A binder for this site on the DUF1801 domain-containing protein of Myroides pelagicus faces a mixed surface: carboxylates and amides lie among hydrophobic side chains, across helices and loops. It must cover the nonpolar patches while giving polar groups partners to replace the water they lose. The binder here is a 117-residue nanobody. All structures and binding effects are computed estimates that await experimental confirmation.

Target sequence: MSELDNYYLKKEEPLRGCLLSLRKLILKQDKQVWETTKWGGPCFMYRNRMFCFLAIDKKSKNPYLLLVEGNRLTNPLLETGNRTRMKSYPVALEEDIAVVIVEEIIQEALALYWNGIVSTK

Starting nanobody: QVQLQESGGGLVQPGGSLRLSCAASGFIFSILMLRWYRQAPGEEREFVAFIMRRSGATNYADSVKGRFTISRDNGKNTLYLQMNSLKPEDTAVYFCVARLDDGSDSWGQGTQVTVSS

Structure prediction before any mutation:
Amino acid sequence: MSELDNYYLKKEEPLRGCLLSLRKLILKQDKQVWETTKWGGPCFMYRNRMFCFLAIDKKSKNPYLLLVEGNRLTNPLLETGNRTRMKSYPVALEEDIAVVIVEEIIQEALALYWNGIVSTK
Amino acid sequence: QVQLQESGGGLVQPGGSLRLSCAASGFIFSILMLRWYRQAPGEEREFVAFIMRRSGATNYADSVKGRFTISRDNGKNTLYLQMNSLKPEDTAVYFCVARLDDGSDSWGQGTQVTVSS
Repeated sequence: MSELDNYYLKKEEPLRGCLLSLRKLILKQDKQVWETTKWGGPCFMYRNRMFCFLAIDKKSKNPYLLLVEGNRLTNPLLETGNRTRMKSYPVALEEDIAVVIVEEIIQEALALYWNGIVSTK
Repeated sequence: QVQLQESGGGLVQPGGSLRLSCAASGFIFSILMLRWYRQAPGEEREFVAFIMRRSGATNYADSVKGRFTISRDNGKNTLYLQMNSLKPEDTAVYFCVARLDDGSDSWGQGTQVTVSS
């Protein structure tokens, strides 16, 4: 069992199930998306570039997606908070995951890399 | 399966404008993202702009930012590219491209834009 798998399995429900669903959803968007650990949490890579983190808000206990090139993204559902580059998309544990919305957010983020707006070489 | 047909290309003088259209048909609800690409003679295909189907979020190549505007009319299933302040460097075949929810792309046949004095 990898350290990454253990990170997910240590969480209590409903958080564990939500994180595992988000993990699966992110990984399925492109064959060149893969997962590693950075700064103690799941980091999703496209080829050699970080594009998304999966994190947990300390106050609300809700998971959120953290999009690395957020300042290049224009989806109105993304939140900047106090960040200068990254943007977040919060996921409420008490609600079903809005799969269509999450997929579109991940696809927009990946499009920055696919189309060369963010270099992958 | 999604079919794409571009139109609106032509010959225009430098500084002029053109509006390209792309009509989409078939399983259009499978479309996640619509894009414009272009290809000049002897060059590789170059990204121009994209628009997300649901959110309408857009992005542009640096070479066209501020001059070109991508938009869509969901009621007519039509993608547009408004091209202003055209330069000879914009001469290319312009392609409409749809990213589908199964991860595949569908490409149009292309429309020629020629910017020449």

Numbering is sequential along each chain, not an antibody scheme. Edits are always in the binder, and each mutant is made from and compared with the current lead, initially the starting nanobody.

## Mutant 1

The predicted consequence of M52I+R54I+S55Y+T58Y is greatly weakened binding. In the current lead, CDR2 residues Met52, Arg54 and Ser55 converge on target Glu104, while the Thr58 backbone hydrogen-bonds to target Thr74. The mutant cannot be placed reliably, so its contacts are unknown.

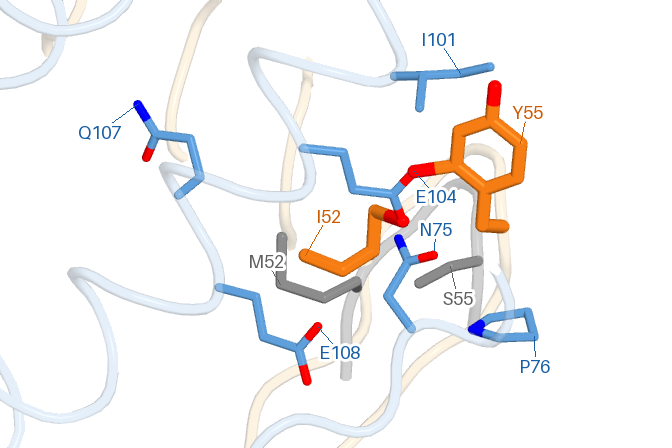
S55Y and M52I near target Ile101, Glu104, Gln107 and Glu108, with old side chains gray, new ones orange and target residues blue. Each close-up shows one of several predicted models, with close polar atoms joined by dashes; the description keeps to bonds found in a majority of the models.

## Mutant 2

For binding, M52R+S55G is predicted to be very harmful. Binder Met52 lies against target Glu104, Gln107 and Glu108, and Ser55 hydrogen-bonds to that same Glu104. No dependable binding mode emerges, although arginine might seem suited to these acids.

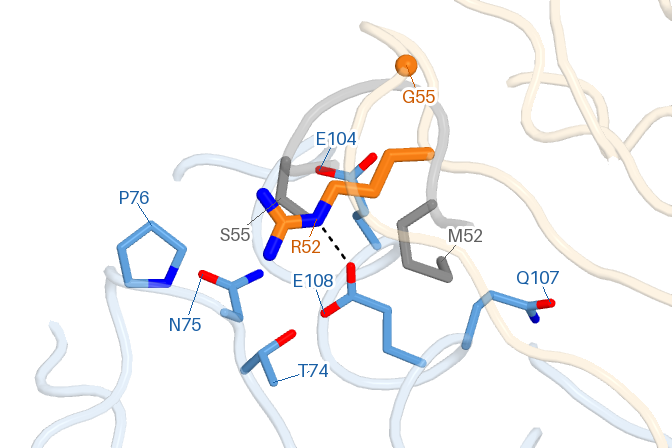
M52R and S55G near target Glu104, Gln107 and Glu108.

## Mutant 3

M33E+A57S hurts predicted binding badly. Binder Met33 in CDR1 covers target Ala111 and Trp114, and Ala57 in CDR2 rests against target Thr74. The new arrangement is uncertain, but a carboxylate would plausibly be costly to bury against the alanine and indole.

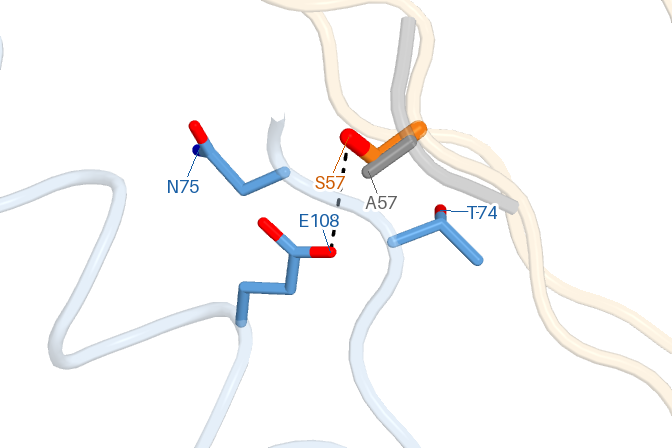
A57S near target Thr74, Asn75 and Glu108.

## Mutant 4

R54W+A57K greatly weakens the modelled interaction. Bulkier residues replace binder Arg54, beside target Val100 and Glu104, and Ala57, beside target Thr74. Crowding is possible, but there is no trustworthy complex to show it.

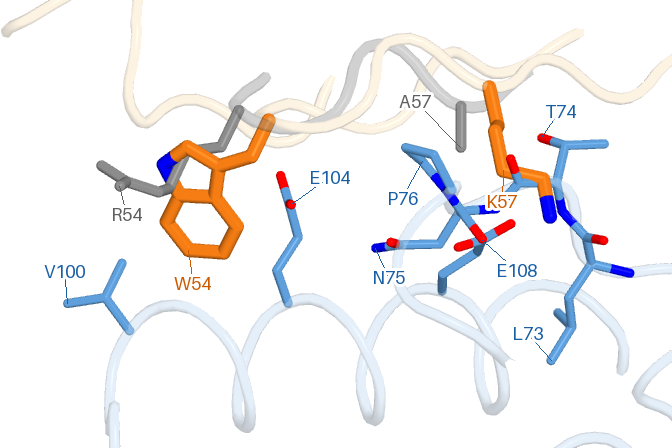
R54W and A57K laid onto the earlier design's pose, near target Thr74, Val100 and Glu104.

## Mutant 5

Following S55Y+A57S, the nanobody is expected to bind more tightly. Binder Tyr55 gives up serine's side-chain hydrogen bond to target Glu104, keeps the backbone one, and lays its ring against target Pro76, Leu77 and Ile101. Binder Ser57 retains the contact with target Thr74 and adds hydrogen bonds to the target's Asn75 backbone and Glu108.

Hydrophobic burial and new polar pairing may both contribute. Each edit appeared earlier in a failing combination, so those failures did not rule them out. This mutant becomes the current lead.

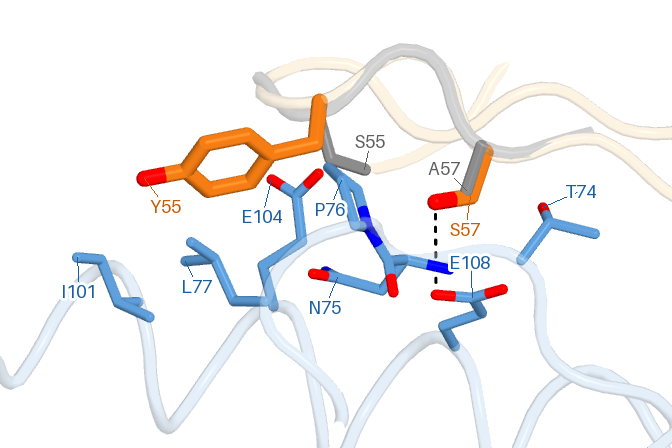
S55Y and A57S near target Thr74, Asn75, Pro76, Leu77, Ile101 and Glu108.

## Mutant 6

With M33N+R35L+R53S+S57A applied, predicted binding is sharply reduced. Binder Arg53 only grazes the target, but the other edits remove Met33 from target Ala111 and Trp114, the Arg35 donor from target Asn115, and the Ser57 hydroxyl. No reliable complex is available to apportion the loss.

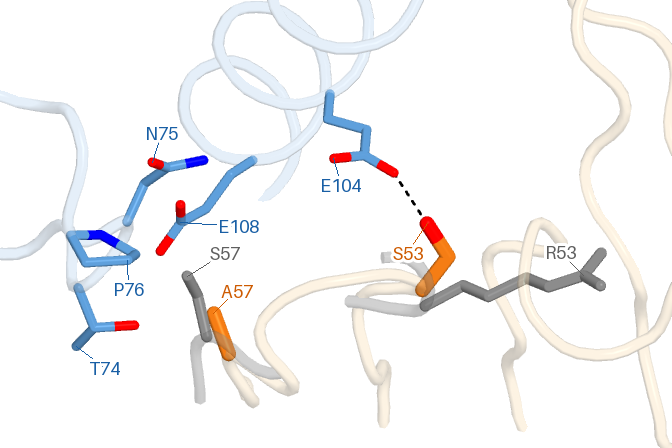
S57A and R53S near target Thr74, Asn75, Glu104 and Glu108.

## Mutant 7

The computed consequence of R54S+D101P is much weaker binding. Binder Ser54 trades arginine's packing against target Val100 and Glu104 for a side-chain hydrogen bond to Glu104. Position 101 in CDR3 has no stable target contact before or after. Binder Arg53 gains a hydrogen bond to target Gln107, while Leu32 leaves that residue and Ser57 loses its packing with target Thr74. These shifts do not clearly explain so large a drop.

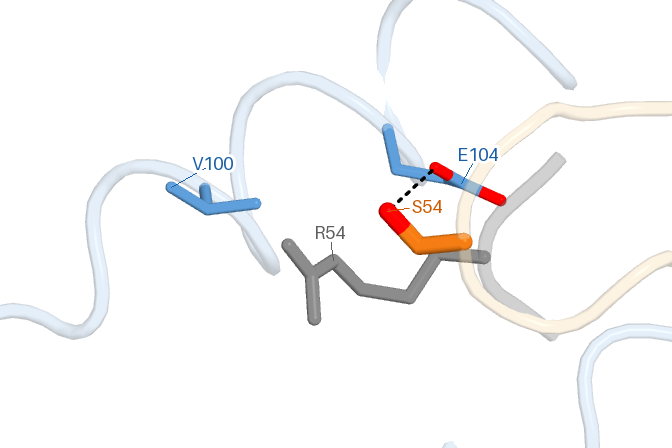
R54S near target Val100 and Glu104.

## Mutant 8

R54N+Y55S+S57G+N59D is expected to be very harmful to binding. Binder Asn54 hydrogen-bonds to target Glu104, and Asp59 swaps a hydrogen bond to the target Arg72 backbone for a salt bridge with that residue. However, binder Ser55 meets target Asn75 instead of the hydrophobic patch, and Gly57 loses serine's hydrogen bonds. The new polar contacts apparently cannot compensate.

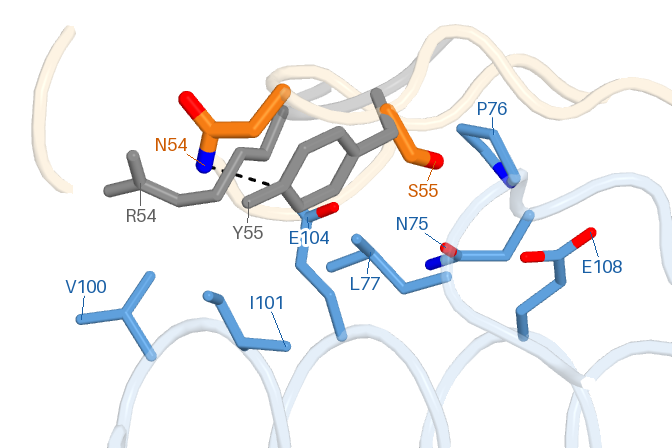
Y55S and R54N near target Asn75, Pro76, Leu77, Ile101 and Glu104.

## Mutant 9

R35A+R54K+Y55F+R99Y severely hurts modelled binding. Binder Ala35 cannot hydrogen-bond to target Asn115, Lys54 retains only target Val100, and Phe55 shifts from target Pro76 and Leu77 toward Val100 and Glu104. In CDR3, Tyr99 stays against target Trp114 and hydrogen-bonds to Asn115, but forfeits arginine's salt bridge with target Asp30. Binder Met33 and Ser57 also lose contacts, suggesting widespread disruption.

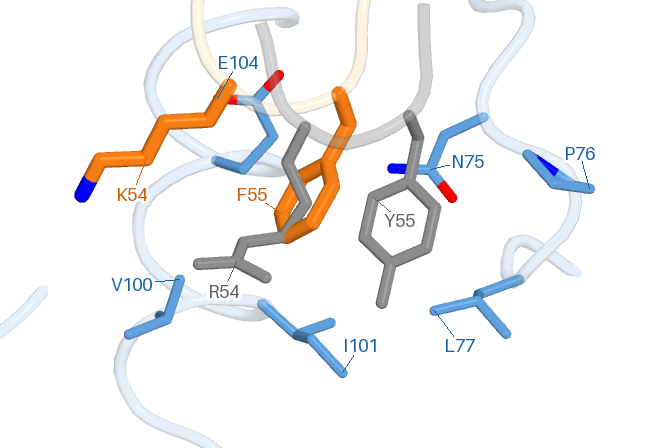
Y55F and R54K near target Pro76, Leu77, Val100, Ile101 and Glu104.

## Mutant 10

Y55T+S57P+N59Y+R99E is predicted to weaken the interaction greatly. It removes the binder's Tyr55 ring, Ser57 hydroxyl and Asn59 amide from the target's loop, and reverses the charge facing target Asp30. Repulsion there is plausible, though the mutant has no well-defined binding mode.

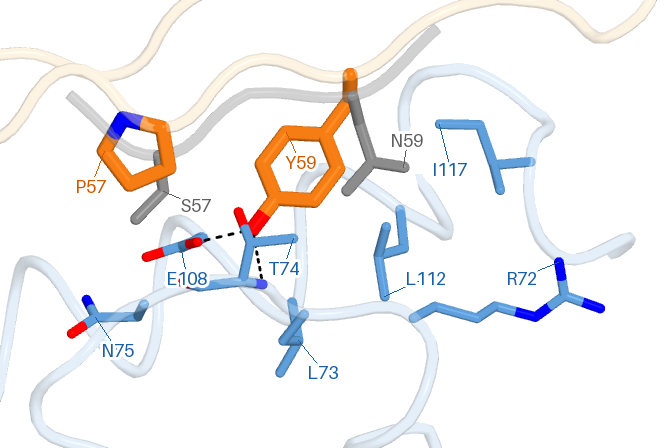
N59Y and S57P near target Arg72, Thr74, Asn75, Glu108 and Ile117.

## Mutant 11

Following R54T+R99G, the nanobody is expected to bind far less tightly. Threonine shortens the binder side chain beside target Val100 and Glu104, and glycine offers nothing to target Asp30 or Trp114. The geometry is unresolved, so neither edit can be singled out.

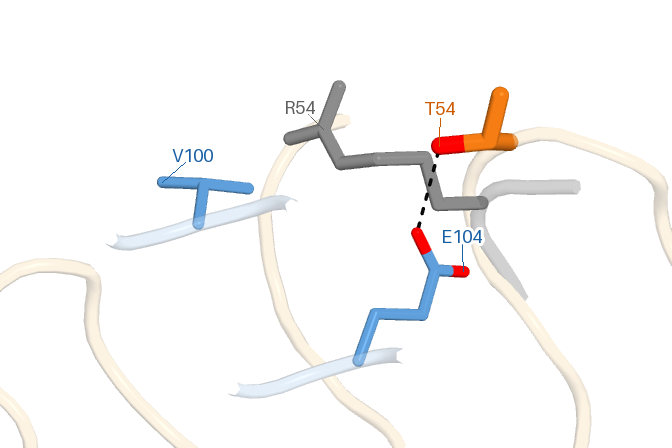
R54T near target Val100 and Glu104.

## Mutant 12

With F29S+L32N+R54S+G56S applied, predicted binding is enhanced. In CDR1, Asn32 replaces leucine's packing against target Gln107 with a hydrogen bond. Binder Ser54 bonds to target Glu104 through side chain and backbone, and the Arg53 backbone joins in. Binder Ser29 and Ser56 make no persistent target contact, while Tyr55 and Ser57 lose hydrogen bonds involving backbone atoms.

Better pairing with the target's polar helix face may explain the gain. R54S also appeared in mutant 7, so its value seems to depend on context. All four edits enter the current lead.

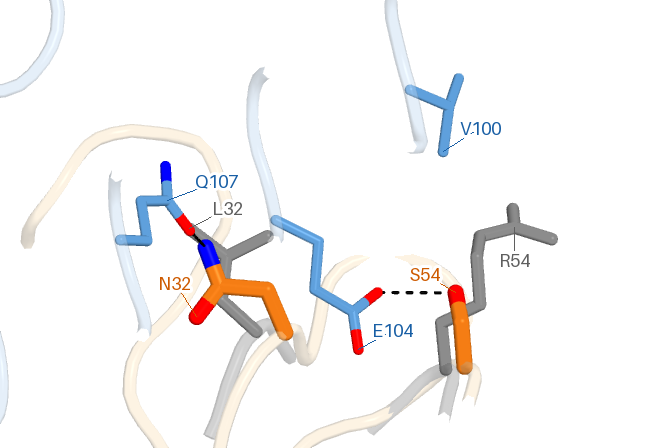
R54S and L32N near target Val100, Glu104 and Gln107.

## Mutant 13

The predicted consequence of D101P+D102S is strengthened binding. Neither CDR3 position holds a target contact before or after, but binder Arg53 gains a salt bridge with target Glu104. The effect is presumably indirect: proline may stiffen the loop, and removing negative charge may ease approach to an acidic site. Mutant 7 cautions that D101P guarantees no gain. Both edits are carried forward.

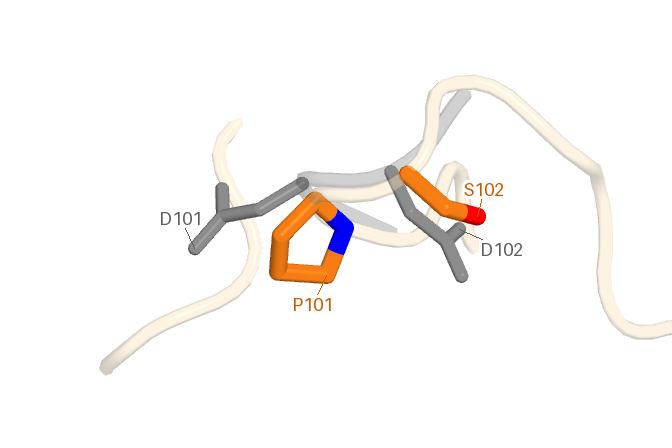
D101P and D102S, with no target residue close enough to be drawn.

## Mutant 14

N32T+M33V+R53P+S57G is harmful to computed binding. Binder Thr32 preserves the hydrogen bond to target Gln107, but the shorter Val33 scarcely reaches target Ala111 and Trp114. Binder Pro53 loses its hold on target Glu104, and Gly57 loses the bond to target Glu108. Added packing by binder Phe50 against target Leu112 and Ile117 apparently falls short of offsetting this.

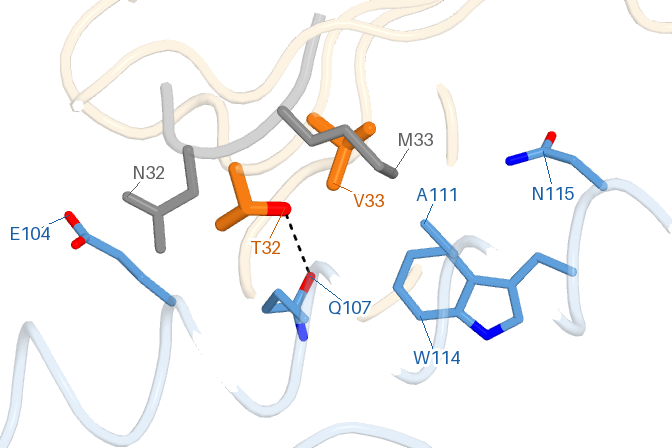
M33V and N32T near target Gln107, Ala111 and Trp114.

## Mutant 15

F50L+S57G is expected to hurt binding badly. In CDR2, Phe50 covers target Glu108 and Ala111, whereas leucine only skims Ala111 and Asn115. Binder Gly57 again loses the bond to target Glu108, and the Arg53 salt bridge disappears. Smaller side chains probably leave this region underfilled.

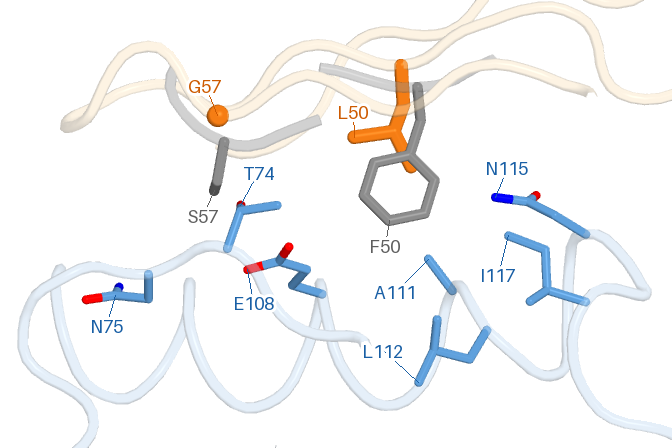
F50L and S57G near target Thr74, Glu108, Ala111 and Asn115.

## Mutant 16

S54R+N59P greatly weakens the predicted interaction. Binder Arg54 forms a salt bridge with target Glu104, but Ser54's hydrogen bonds and Arg53's salt bridge are lost, so the charge pairing merely changes hands. Binder Pro59 cannot donate to the target Arg72 backbone and hardly reaches target Ile117, which may add to the cost.

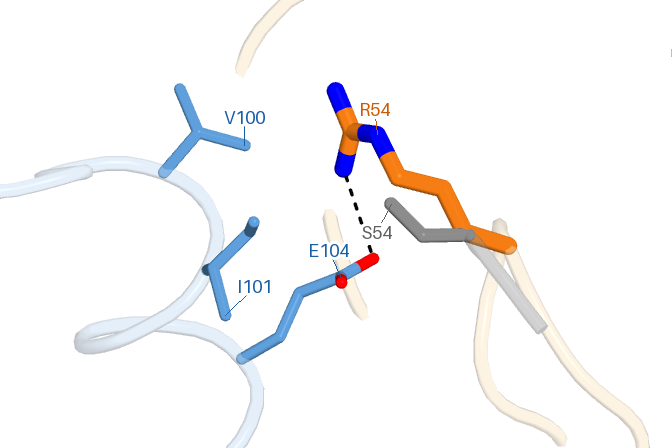
S54R near target Val100, Ile101 and Glu104.

## What the predictions favor

The best design is mutant 13, carrying F29S+L32N+R54S+S55Y+G56S+A57S+D101P+D102S. It is predicted to bind far better than the starting nanobody, with a confidently modelled interface.

Final nanobody: QVQLQESGGGLVQPGGSLRLSCAASGFISSINMLRWYRQAPGEEREFVAFIMRSYSSTNYADSVKGRFTISRDNGKNTLYLQMNSLKPEDTAVYFCVARLPSGSDSWGQGTQVTVSS

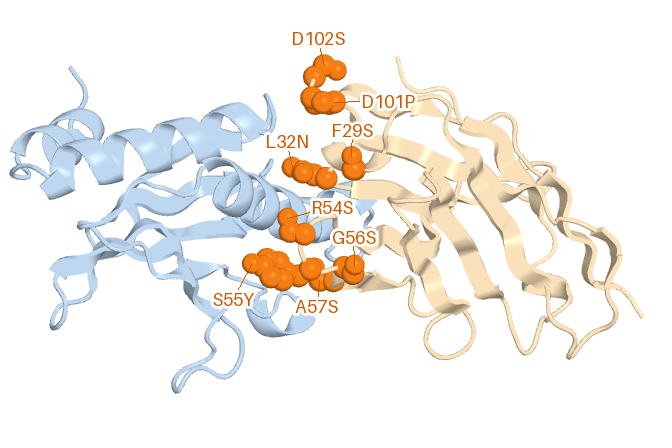
The final complex, with the target pale blue, the binder pale orange and side chains that differ from the start as orange spheres.

Because edits came in groups, individual preferences are inferences. The predictions favor hydrogen-bonding partners along the target's polar helix face: binder Asn32 for Gln107, Arg53 and Ser54 for Glu104, and a small hydroxyl at 57 for Glu108. They also favor substantial packing groups: binder Met33 over target Ala111 and Trp114, Phe50 and Met52 beside target Glu108, and Tyr55 against target Pro76 and Leu77.

Around these, binder Asn59 links to the target Arg72 backbone, and Arg99 lies against target Trp114. Binder Arg35 and framework Tyr37 hydrogen-bond to target Asn115, with Phe47 alongside, although the latter two were never varied. Less acidic CDR3 residues at 101 and 102 are favored despite lacking direct contact.

The predictions discourage combinations that shrink the packing residues, replace Met33 or Met52 with charged ones, strip the hydroxyl from Ser57, or replace Arg35, Asn59 or Arg99. A new salt bridge offers no assurance of better predicted binding when surrounding contacts are lost.